The target was a CENP-V/GFA domain-containing protein from Betaproteobacteria.

Target sequence: MSHKFEGGCAHIRTHSDHAPIDNHICHGAATQRVTGQASAQVAYFNHDELVVENIDLVERQPFDSEDPSNPLVFATCRTCNAPIMIGDKLGRIRGVIPALMGYDASFPSATYHANRGPAASGTAPDDGLPVHAGLRPDFVWPPEM

Starting minibinder sequence: MTAFKRKLKRYFERLKALKKQKAEALAKASEGDKEEVRKIYEKKMDQAFTDFEKDANRDQIKEREQKKKREGQ

The two are predicted to dock like this:
Amino acid sequence: MSHKFEGGCAHIRTHSDHAPIDNHICHGAATQRVTGQASAQVAYFNHDELVVENIDLVERQPFDSEDPSNPLVFATCRTCNAPIMIGDKLGRIRGVIPALMGYDASFPSATYHANRGPAASGTAPDDGLPVHAGLRPDFVWPPEM
Amino acid sequence: MTAFKRKLKRYFERLKALKKQKAEALAKASEGDKEEVRKIYEKKMDQAFTDFEKDANRDQIKEREQKKKREGQ
Repeated sequence: MSHKFEGGCAHIRTHSDHAPIDNHICHGAATQRVTGQASAQVAYFNHDELVVENIDLVERQPFDSEDPSNPLVFATCRTCNAPIMIGDKLGRIRGVIPALMGYDASFPSATYHANRGPAASGTAPDDGLPVHAGLRPDFVWPPEM
Repeated sequence: MTAFKRKLKRYFERLKALKKQKAEALAKASEGDKEEVRKIYEKKMDQAFTDFEKDANRDQIKEREQKKKREGQ
């Protein structure tokens, strides 16, 4: 298979030649806070399948500012503040928000809606994709140590 | 064991050591100093994660560069 995905900013580039292992539209509060949107596409790769060029320029903060125990990390460019990737303190995945992180329209489309529980505001999704309160039921995090 | 798995194991061993050191430092610290101790070890653990990411990423970059050489000039 020929997968060539590239993103990032002028200073930090991200690359993968693998399909993401998960690809969803996230409705969660943490994603809403970091994006300023009601929902956003989030895709996960195995950690070693997203390569980062100029990683020394990355600044890191908790992905969920309301839950510091969440091991996910939001990475930005120190130079221009562009969003770069989602990191993982447990070393399982690297993630992207394609529309914000410099990926073009060739990036694969989401396959489901995640983190849309009963308290979600607004109109339910009407695009025919499955909707789950968390991640899809068959998602398995890559092994940690 | 892959290079990535070795580096991840080393990172978790470093975190385990830092958690032990933090517990020992908190046991010695006065109540007024405990928050400073927590902040010091938080920074050390953040640095451990940063170091792991850089270390693992170097292997990924090397593999990508070697792949480019095999596929062409």

Every structure and outcome here was computed, and none was measured in a laboratory.

In the first step, p.Phe49Pro + p.Phe52Trp in the binder was predicted to weaken binding greatly relative to the parent, the best design at the time. No reliable complex emerged. On the binder's second helix, Phe49 had rested against target Arg60, Val73, Asp88 and Lys89, and Phe52 against target His47 and Gly91. Proline probably removed that broad contact and disturbed the helix, while tryptophan may have been too bulky.

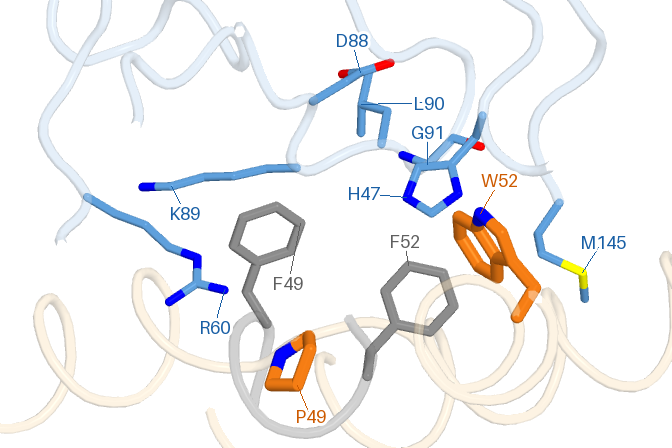
The p.Phe49Pro + p.Phe52Trp variant laid onto the parent's pose near target His47, Arg60 and Lys89, with old side chains gray, new ones orange and target residues blue. Here and below, any dashes link polar atoms that lie close in one sampled model; the text follows the consensus of the predictions, so the two can differ.

Carrying p.Phe12Arg + p.Gln60Leu, the binder was expected to attach about as firmly as the parent, which was retained. On the first helix, Phe12 had lain against target Leu90 and Met145; arginine still touched Met145, reached Glu144 and hydrogen-bonded to the backbones of Leu90 and Glu144. On the second, Leu60 preserved the glutamine's packing against target Asp48 and Val51 but lost its hydrogen bonds to the backbones of Asp48 and Leu50. Gains and losses may have balanced.

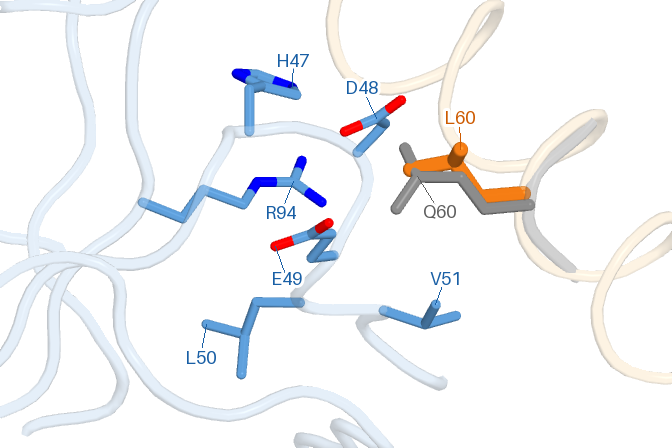
The p.Gln60Leu change beside target Asp48, Leu50 and Val51.

The p.Glu53Asn + p.Arg64Asp variant was computed to be strongly affinity-reducing, and its placement became uncertain. Binder Glu53, on the second helix, had formed salt bridges with target Arg60 and Arg94, which the shorter, neutral asparagine could not reproduce. Farther along, binder Arg64 had leaned on target His15, probably beyond an aspartate's reach.

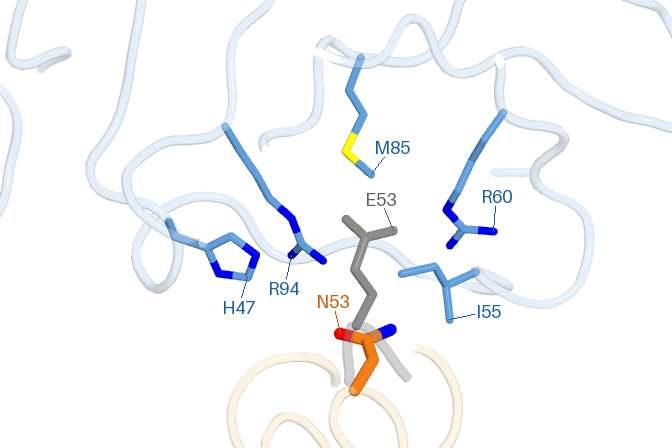
The p.Glu53Asn change laid onto the parent's pose near target Arg60 and Arg94.

Introducing p.Phe12Leu + p.Glu53Phe was predicted to weaken binding sharply, leaving no dependable pose. Leucine offered less surface to target Leu90 and Met145, and phenylalanine put an uncharged ring where glutamate had paired with the target's arginines. As in the preceding step, the missing negative charge was a plausible cause.

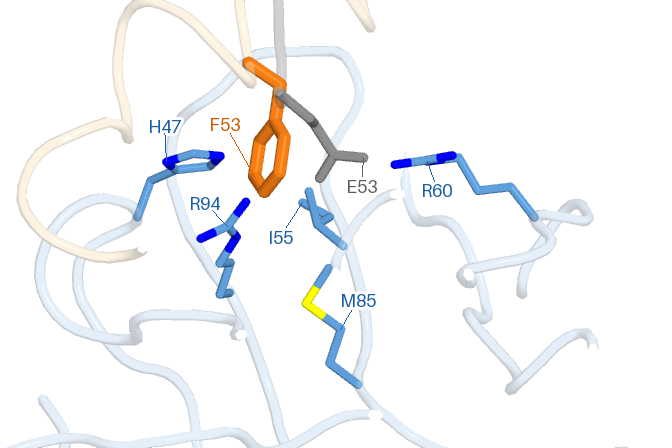
The p.Glu53Phe change laid onto the parent's pose near target Ile55, Arg60 and Arg94.

With p.Phe12Ile + p.Lys54His, the binder was expected to attach less firmly, and the parent stood. Ile12 only grazed target Leu90 and no longer reached Met145. His54, on the second helix, lay against target Ile55 and Asp56 but lacked the lysine's salt bridge to Asp56. Either the thinner packing or the lost charge pair could have accounted for the decline.

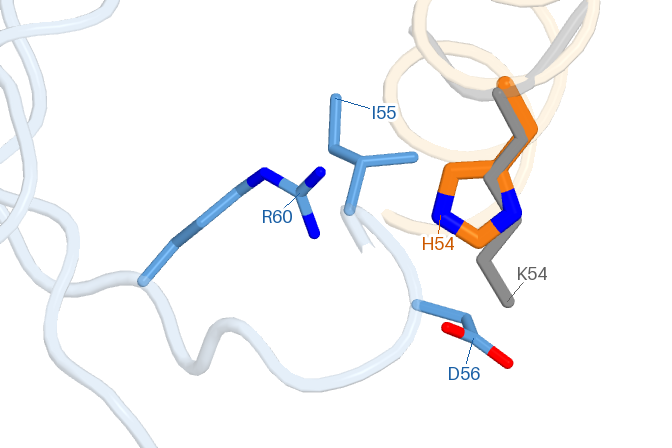
The p.Lys54His change beside target Ile55 and Asp56.

For the complex, p.Thr50Ile + p.Gln60Leu was computed to be affinity-enhancing, and this variant became the parent. On the second helix, Ile50 gave up the threonine's hydrogen bond to target Arg60 but still packed against it, and Leu60 again traded backbone hydrogen bonds for packing alone against target Asp48 and Val51. Elsewhere, binder Phe12 reached target Glu144, and binder Glu65 no longer lay near the like-charged target Glu53. Isoleucine may have suited the aliphatic stem of the arginine, and both new residues generally favor helices more than, or about as much as, those they replaced. Their contributions were not separated.

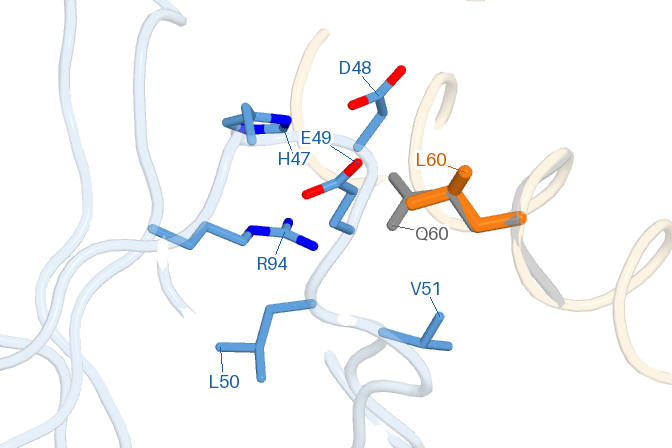
The p.Gln60Leu change near target His47, Asp48 and Val51.

In the binder, p.Phe12Tyr + p.Leu60Gln was predicted to leave binding essentially as it was, so neither change was adopted. Tyr12 preserved the ring's contacts with target Leu90, Glu144 and Met145 and added a hydrogen bond to the Leu90 backbone. Gln60 packed against target Asp48 and Val51 as leucine had, without recovering its earlier hydrogen bonds. Such similar packing was consistent with the similar outcome.

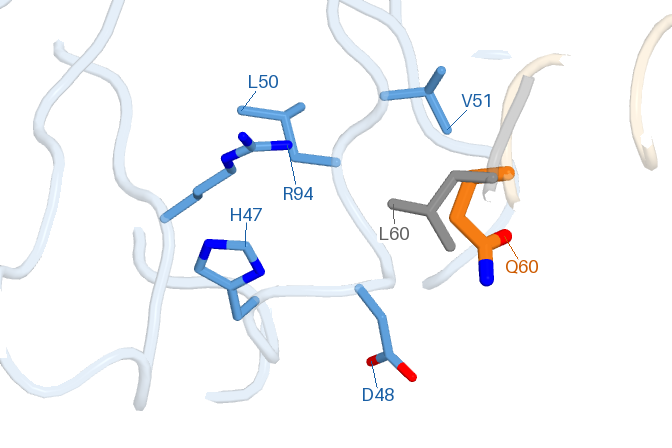
The p.Leu60Gln change beside target Asp48 and Val51.

Bearing p.Phe4Arg + p.Ile50Thr, the binder was expected to hold the target far less firmly. Phe4, early in the first helix, had covered target His47 and Asp48. Arginine stayed against His47 and hydrogen-bonded to it and to the Gly91 backbone, but left Asp48. Thr50 regained its hydrogen bond to target Arg60 without the isoleucine's packing. The new polar contacts apparently did not make up for the nonpolar surface removed.

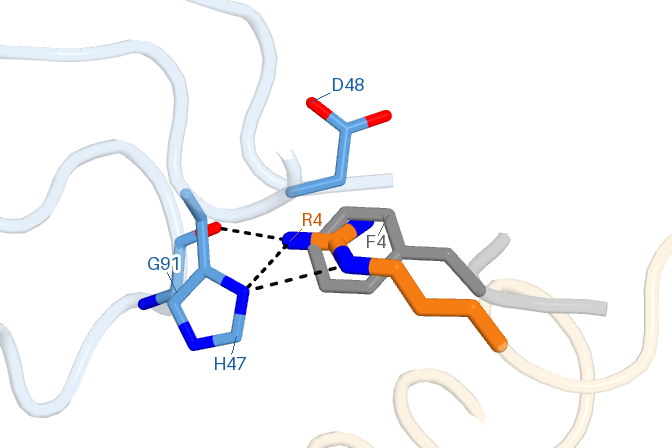
The p.Phe4Arg change beside target His47, Asp48 and Gly91.

The p.Phe4Lys + p.Lys9Phe variant was modelled as markedly affinity-reducing. Lys4 formed a salt bridge with target Asp48 in place of the ring's packing against His47 and Asp48. Also on the first helix, Lys9 had only brushed target Met145, and Phe9 found no lasting contact. Binder Glu53 meanwhile lost its salt bridge to target Arg94. With the previous step, this suggested that a positive charge was a poor substitute for the ring at position 4.

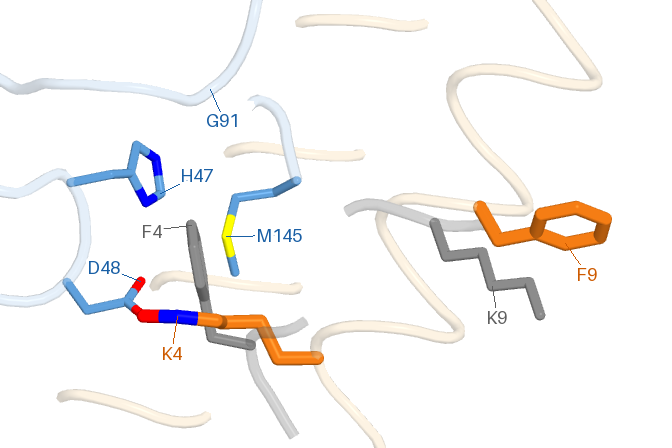
The p.Phe4Lys + p.Lys9Phe changes near target His47, Asp48 and Met145.

Placing p.Glu53Ile + p.Lys54Pro in the binder was predicted to weaken binding severely, and no trustworthy pose remained. The changes removed the charges that had paired with target Arg60, Arg94 and Asp56, and the proline probably strained the second helix as well.

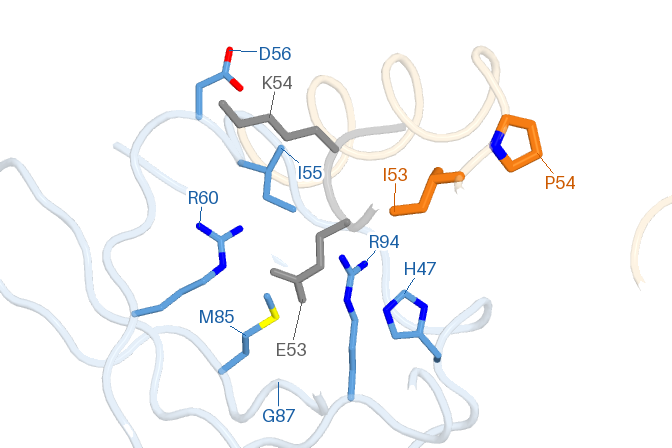
The p.Glu53Ile + p.Lys54Pro variant laid onto the parent's pose near target Asp56, Arg60 and Arg94.

Carrying p.Glu53Tyr + p.Lys54Thr, the binder was expected to attach much less firmly, again without a well-defined placement. Hydroxyl groups can form hydrogen bonds, but neither residue supplied the charge for the former salt bridges to the target's arginines and Asp56. Since no proline was involved, the loss of charge pairing seemed the likelier explanation.

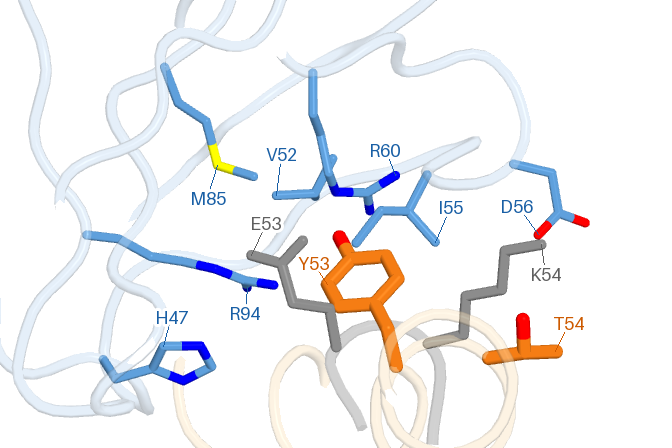
The p.Glu53Tyr + p.Lys54Thr variant laid onto the parent's pose near target Asp56, Arg60 and Arg94.

The p.Met1Asp + p.Asp46Asn variant was computed to be roughly affinity-neutral and was not carried forward. Neither residue at the binder's N-terminus made steady contact with the target. On the second helix, Asn46 replaced the aspartate's salt bridge to target Lys89 with a hydrogen bond, suggesting that a neutral polar partner sufficed for this lysine.

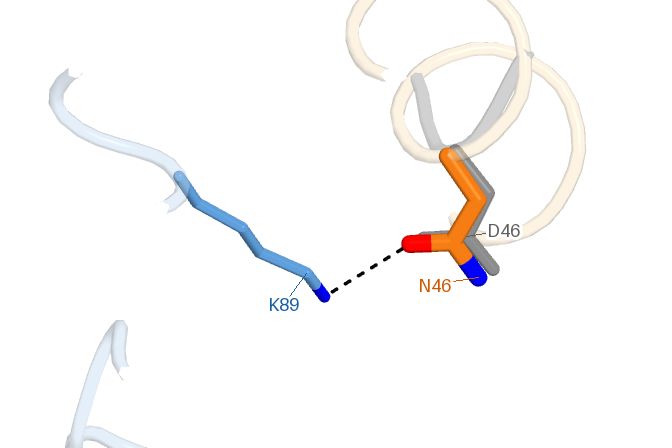
The p.Asp46Asn change beside target Lys89.

In the binder, p.Phe52Arg + p.Lys54Gln was predicted to weaken binding substantially, and the complex could not be modelled with confidence. Arginine replaced the ring that had rested on target His47 with a flexible, charged chain, while glutamine could not maintain the salt bridge to target Asp56. Either loss may have mattered.

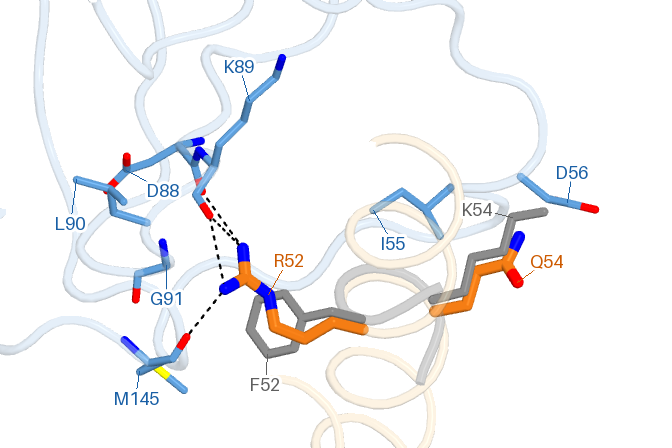
The p.Phe52Arg + p.Lys54Gln changes with target Asp56, Lys89, Leu90 and Gly91.

With p.Phe49Glu + p.Asn57Met, the binder was expected to attach far more loosely, and no reliable pose was found. Glutamate removed the ring from target Arg60, Asp88 and Lys89 and may have been repelled by Asp88. On the same helix, Asn57 had packed against target Val52 and Ile55 and hydrogen-bonded to the Val52 backbone and Arg94, a polar role for which methionine was poorly equipped.

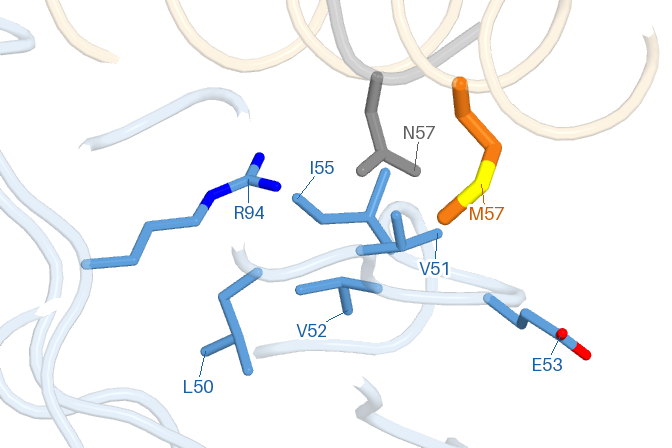
The p.Asn57Met change near target Val52, Ile55 and Arg94.

The p.Phe49Met + p.Lys67Trp variant was computed to be strongly affinity-reducing, with its position on the target left unsettled. Methionine kept position 49 nonpolar but lacked the flat face that had met target Arg60, Asp88 and Lys89. Tryptophan, late in the second helix, removed the charge that had paired with target Asp17. Ring shape may therefore have mattered at position 49, although the lost salt bridge offered another explanation.

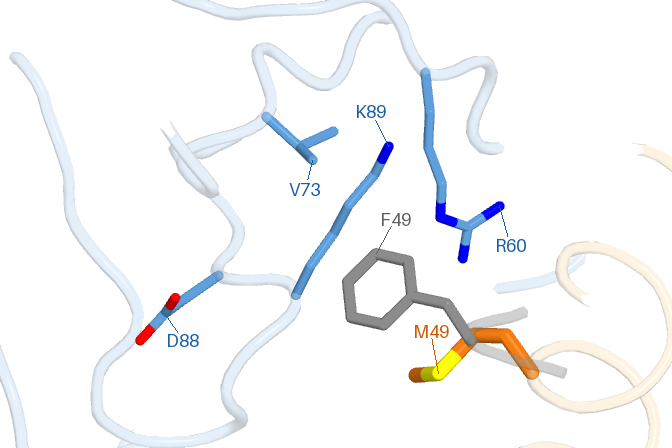
The p.Phe49Met change laid onto the parent's pose near target Arg60, Val73, Asp88 and Lys89.

Introducing p.Ala56Val + p.Asn57Asp was predicted to strengthen binding, and the variant became the new parent. On the second helix, Val56 lightly touched target His47, where alanine had made no steady contact. Asp57 kept the packing and backbone hydrogen bond with target Val52, left Ile55, and turned the hydrogen bond to Arg94 into a salt bridge. Binder Phe52, Glu53 and Ile61 also gained contacts, with target Gly91, Ile55 and Glu53 respectively. A further negative charge beside Arg94 was a plausible source of the gain, though the valine may have shared in it.

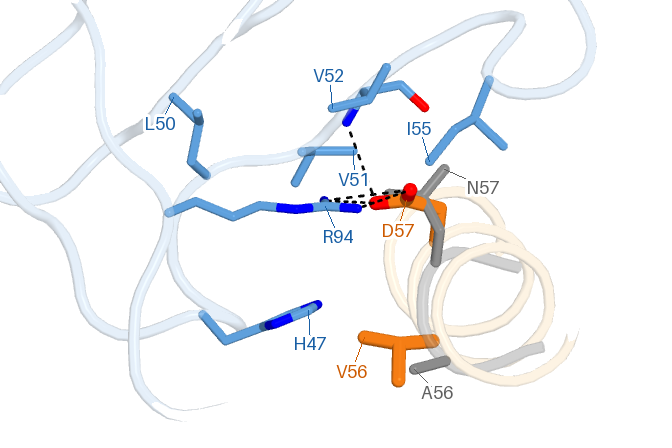
The p.Ala56Val + p.Asn57Asp changes near target His47, Val52 and Arg94.

Carrying p.Asp57Asn + p.Leu60Gln, the binder was expected to attach less firmly, so the parent was kept. Asn57 retained the hydrogen bond to the target's Val52 backbone but shifted its packing to Ile55 and lost the salt bridge to Arg94. Gln60 still touched target Val51 and hydrogen-bonded to Arg94 and the Asp48 backbone. Because glutamine at position 60 had been tolerated earlier, the decline pointed tentatively to the loss of Asp57.

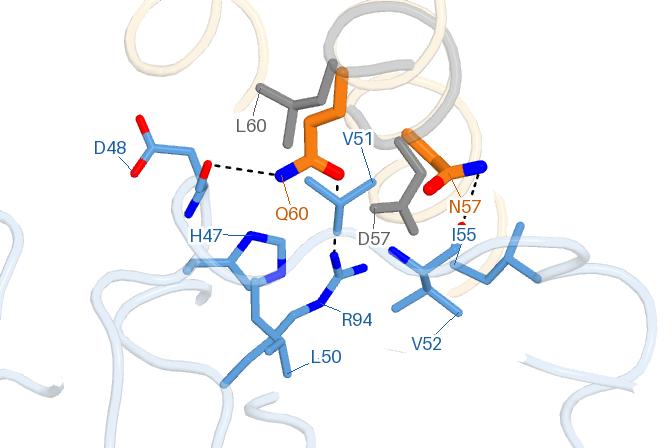
The p.Asp57Asn + p.Leu60Gln changes near target Asp48, Val51, Val52 and Arg94.

The p.Phe4Met + p.Glu53Ala variant was modelled as sharply affinity-reducing and yielded no dependable complex. Methionine removed the ring from target His47 and Asp48, and alanine could neither reach target Ile55 nor pair with Arg60 and Arg94. Even with Asp57 present, the binder apparently could not spare Phe4 and Glu53 together.

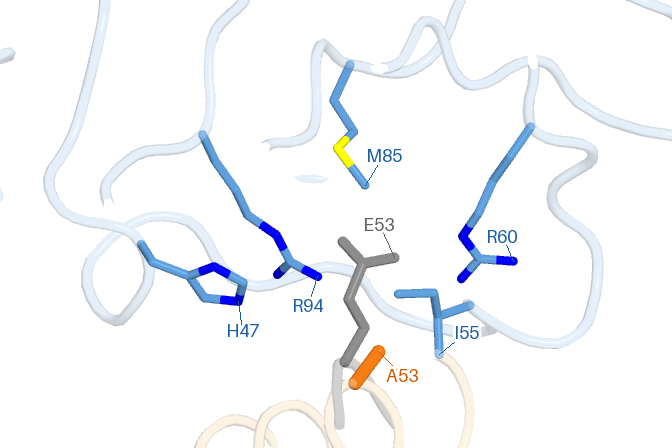
The p.Glu53Ala change laid onto the parent's pose near target Ile55, Arg60 and Arg94.

The best design overall carried p.Thr50Ile + p.Ala56Val + p.Asn57Asp + p.Gln60Leu. It was predicted to bind far better than the starting design, with a confidently modelled interface.

Final minibinder sequence: MTAFKRKLKRYFERLKALKKQKAEALAKASEGDKEEVRKIYEKKMDQAFIDFEKDVDRDLIKEREQKKKREGQ

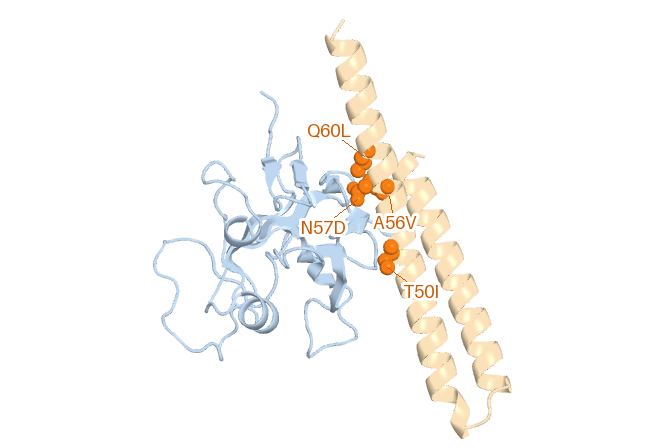
The whole final complex, with the target pale blue, the binder pale orange and side chains that differ from the start shown as orange spheres.

Because changes were always paired, the preferences of single positions remained inferences. The predictions most consistently favored acidic binder residues facing the target's arginines: Glu53 against Arg60 and Arg94, and Asp57 against Arg94. They also favored Lys54 opposite target Asp56, and phenylalanines at binder position 4 against target His47 and Asp48, at 49 against Arg60, Asp88 and Lys89, and at 52 against His47 and Gly91. Binder position 12 appeared to need a side chain long enough to span target Leu90 and Met145, as phenylalanine, tyrosine and arginine were. Aliphatic residues at binder positions 50, 56 and 60 accompanied the gains, although 60 also tolerated glutamine, and 46 accepted a neutral amide. The predictions disfavored neutralizing binder Glu53 or Lys54, replacing the rings at 4, 49 or 52, shortening the side chain at 12, and putting proline in the second helix.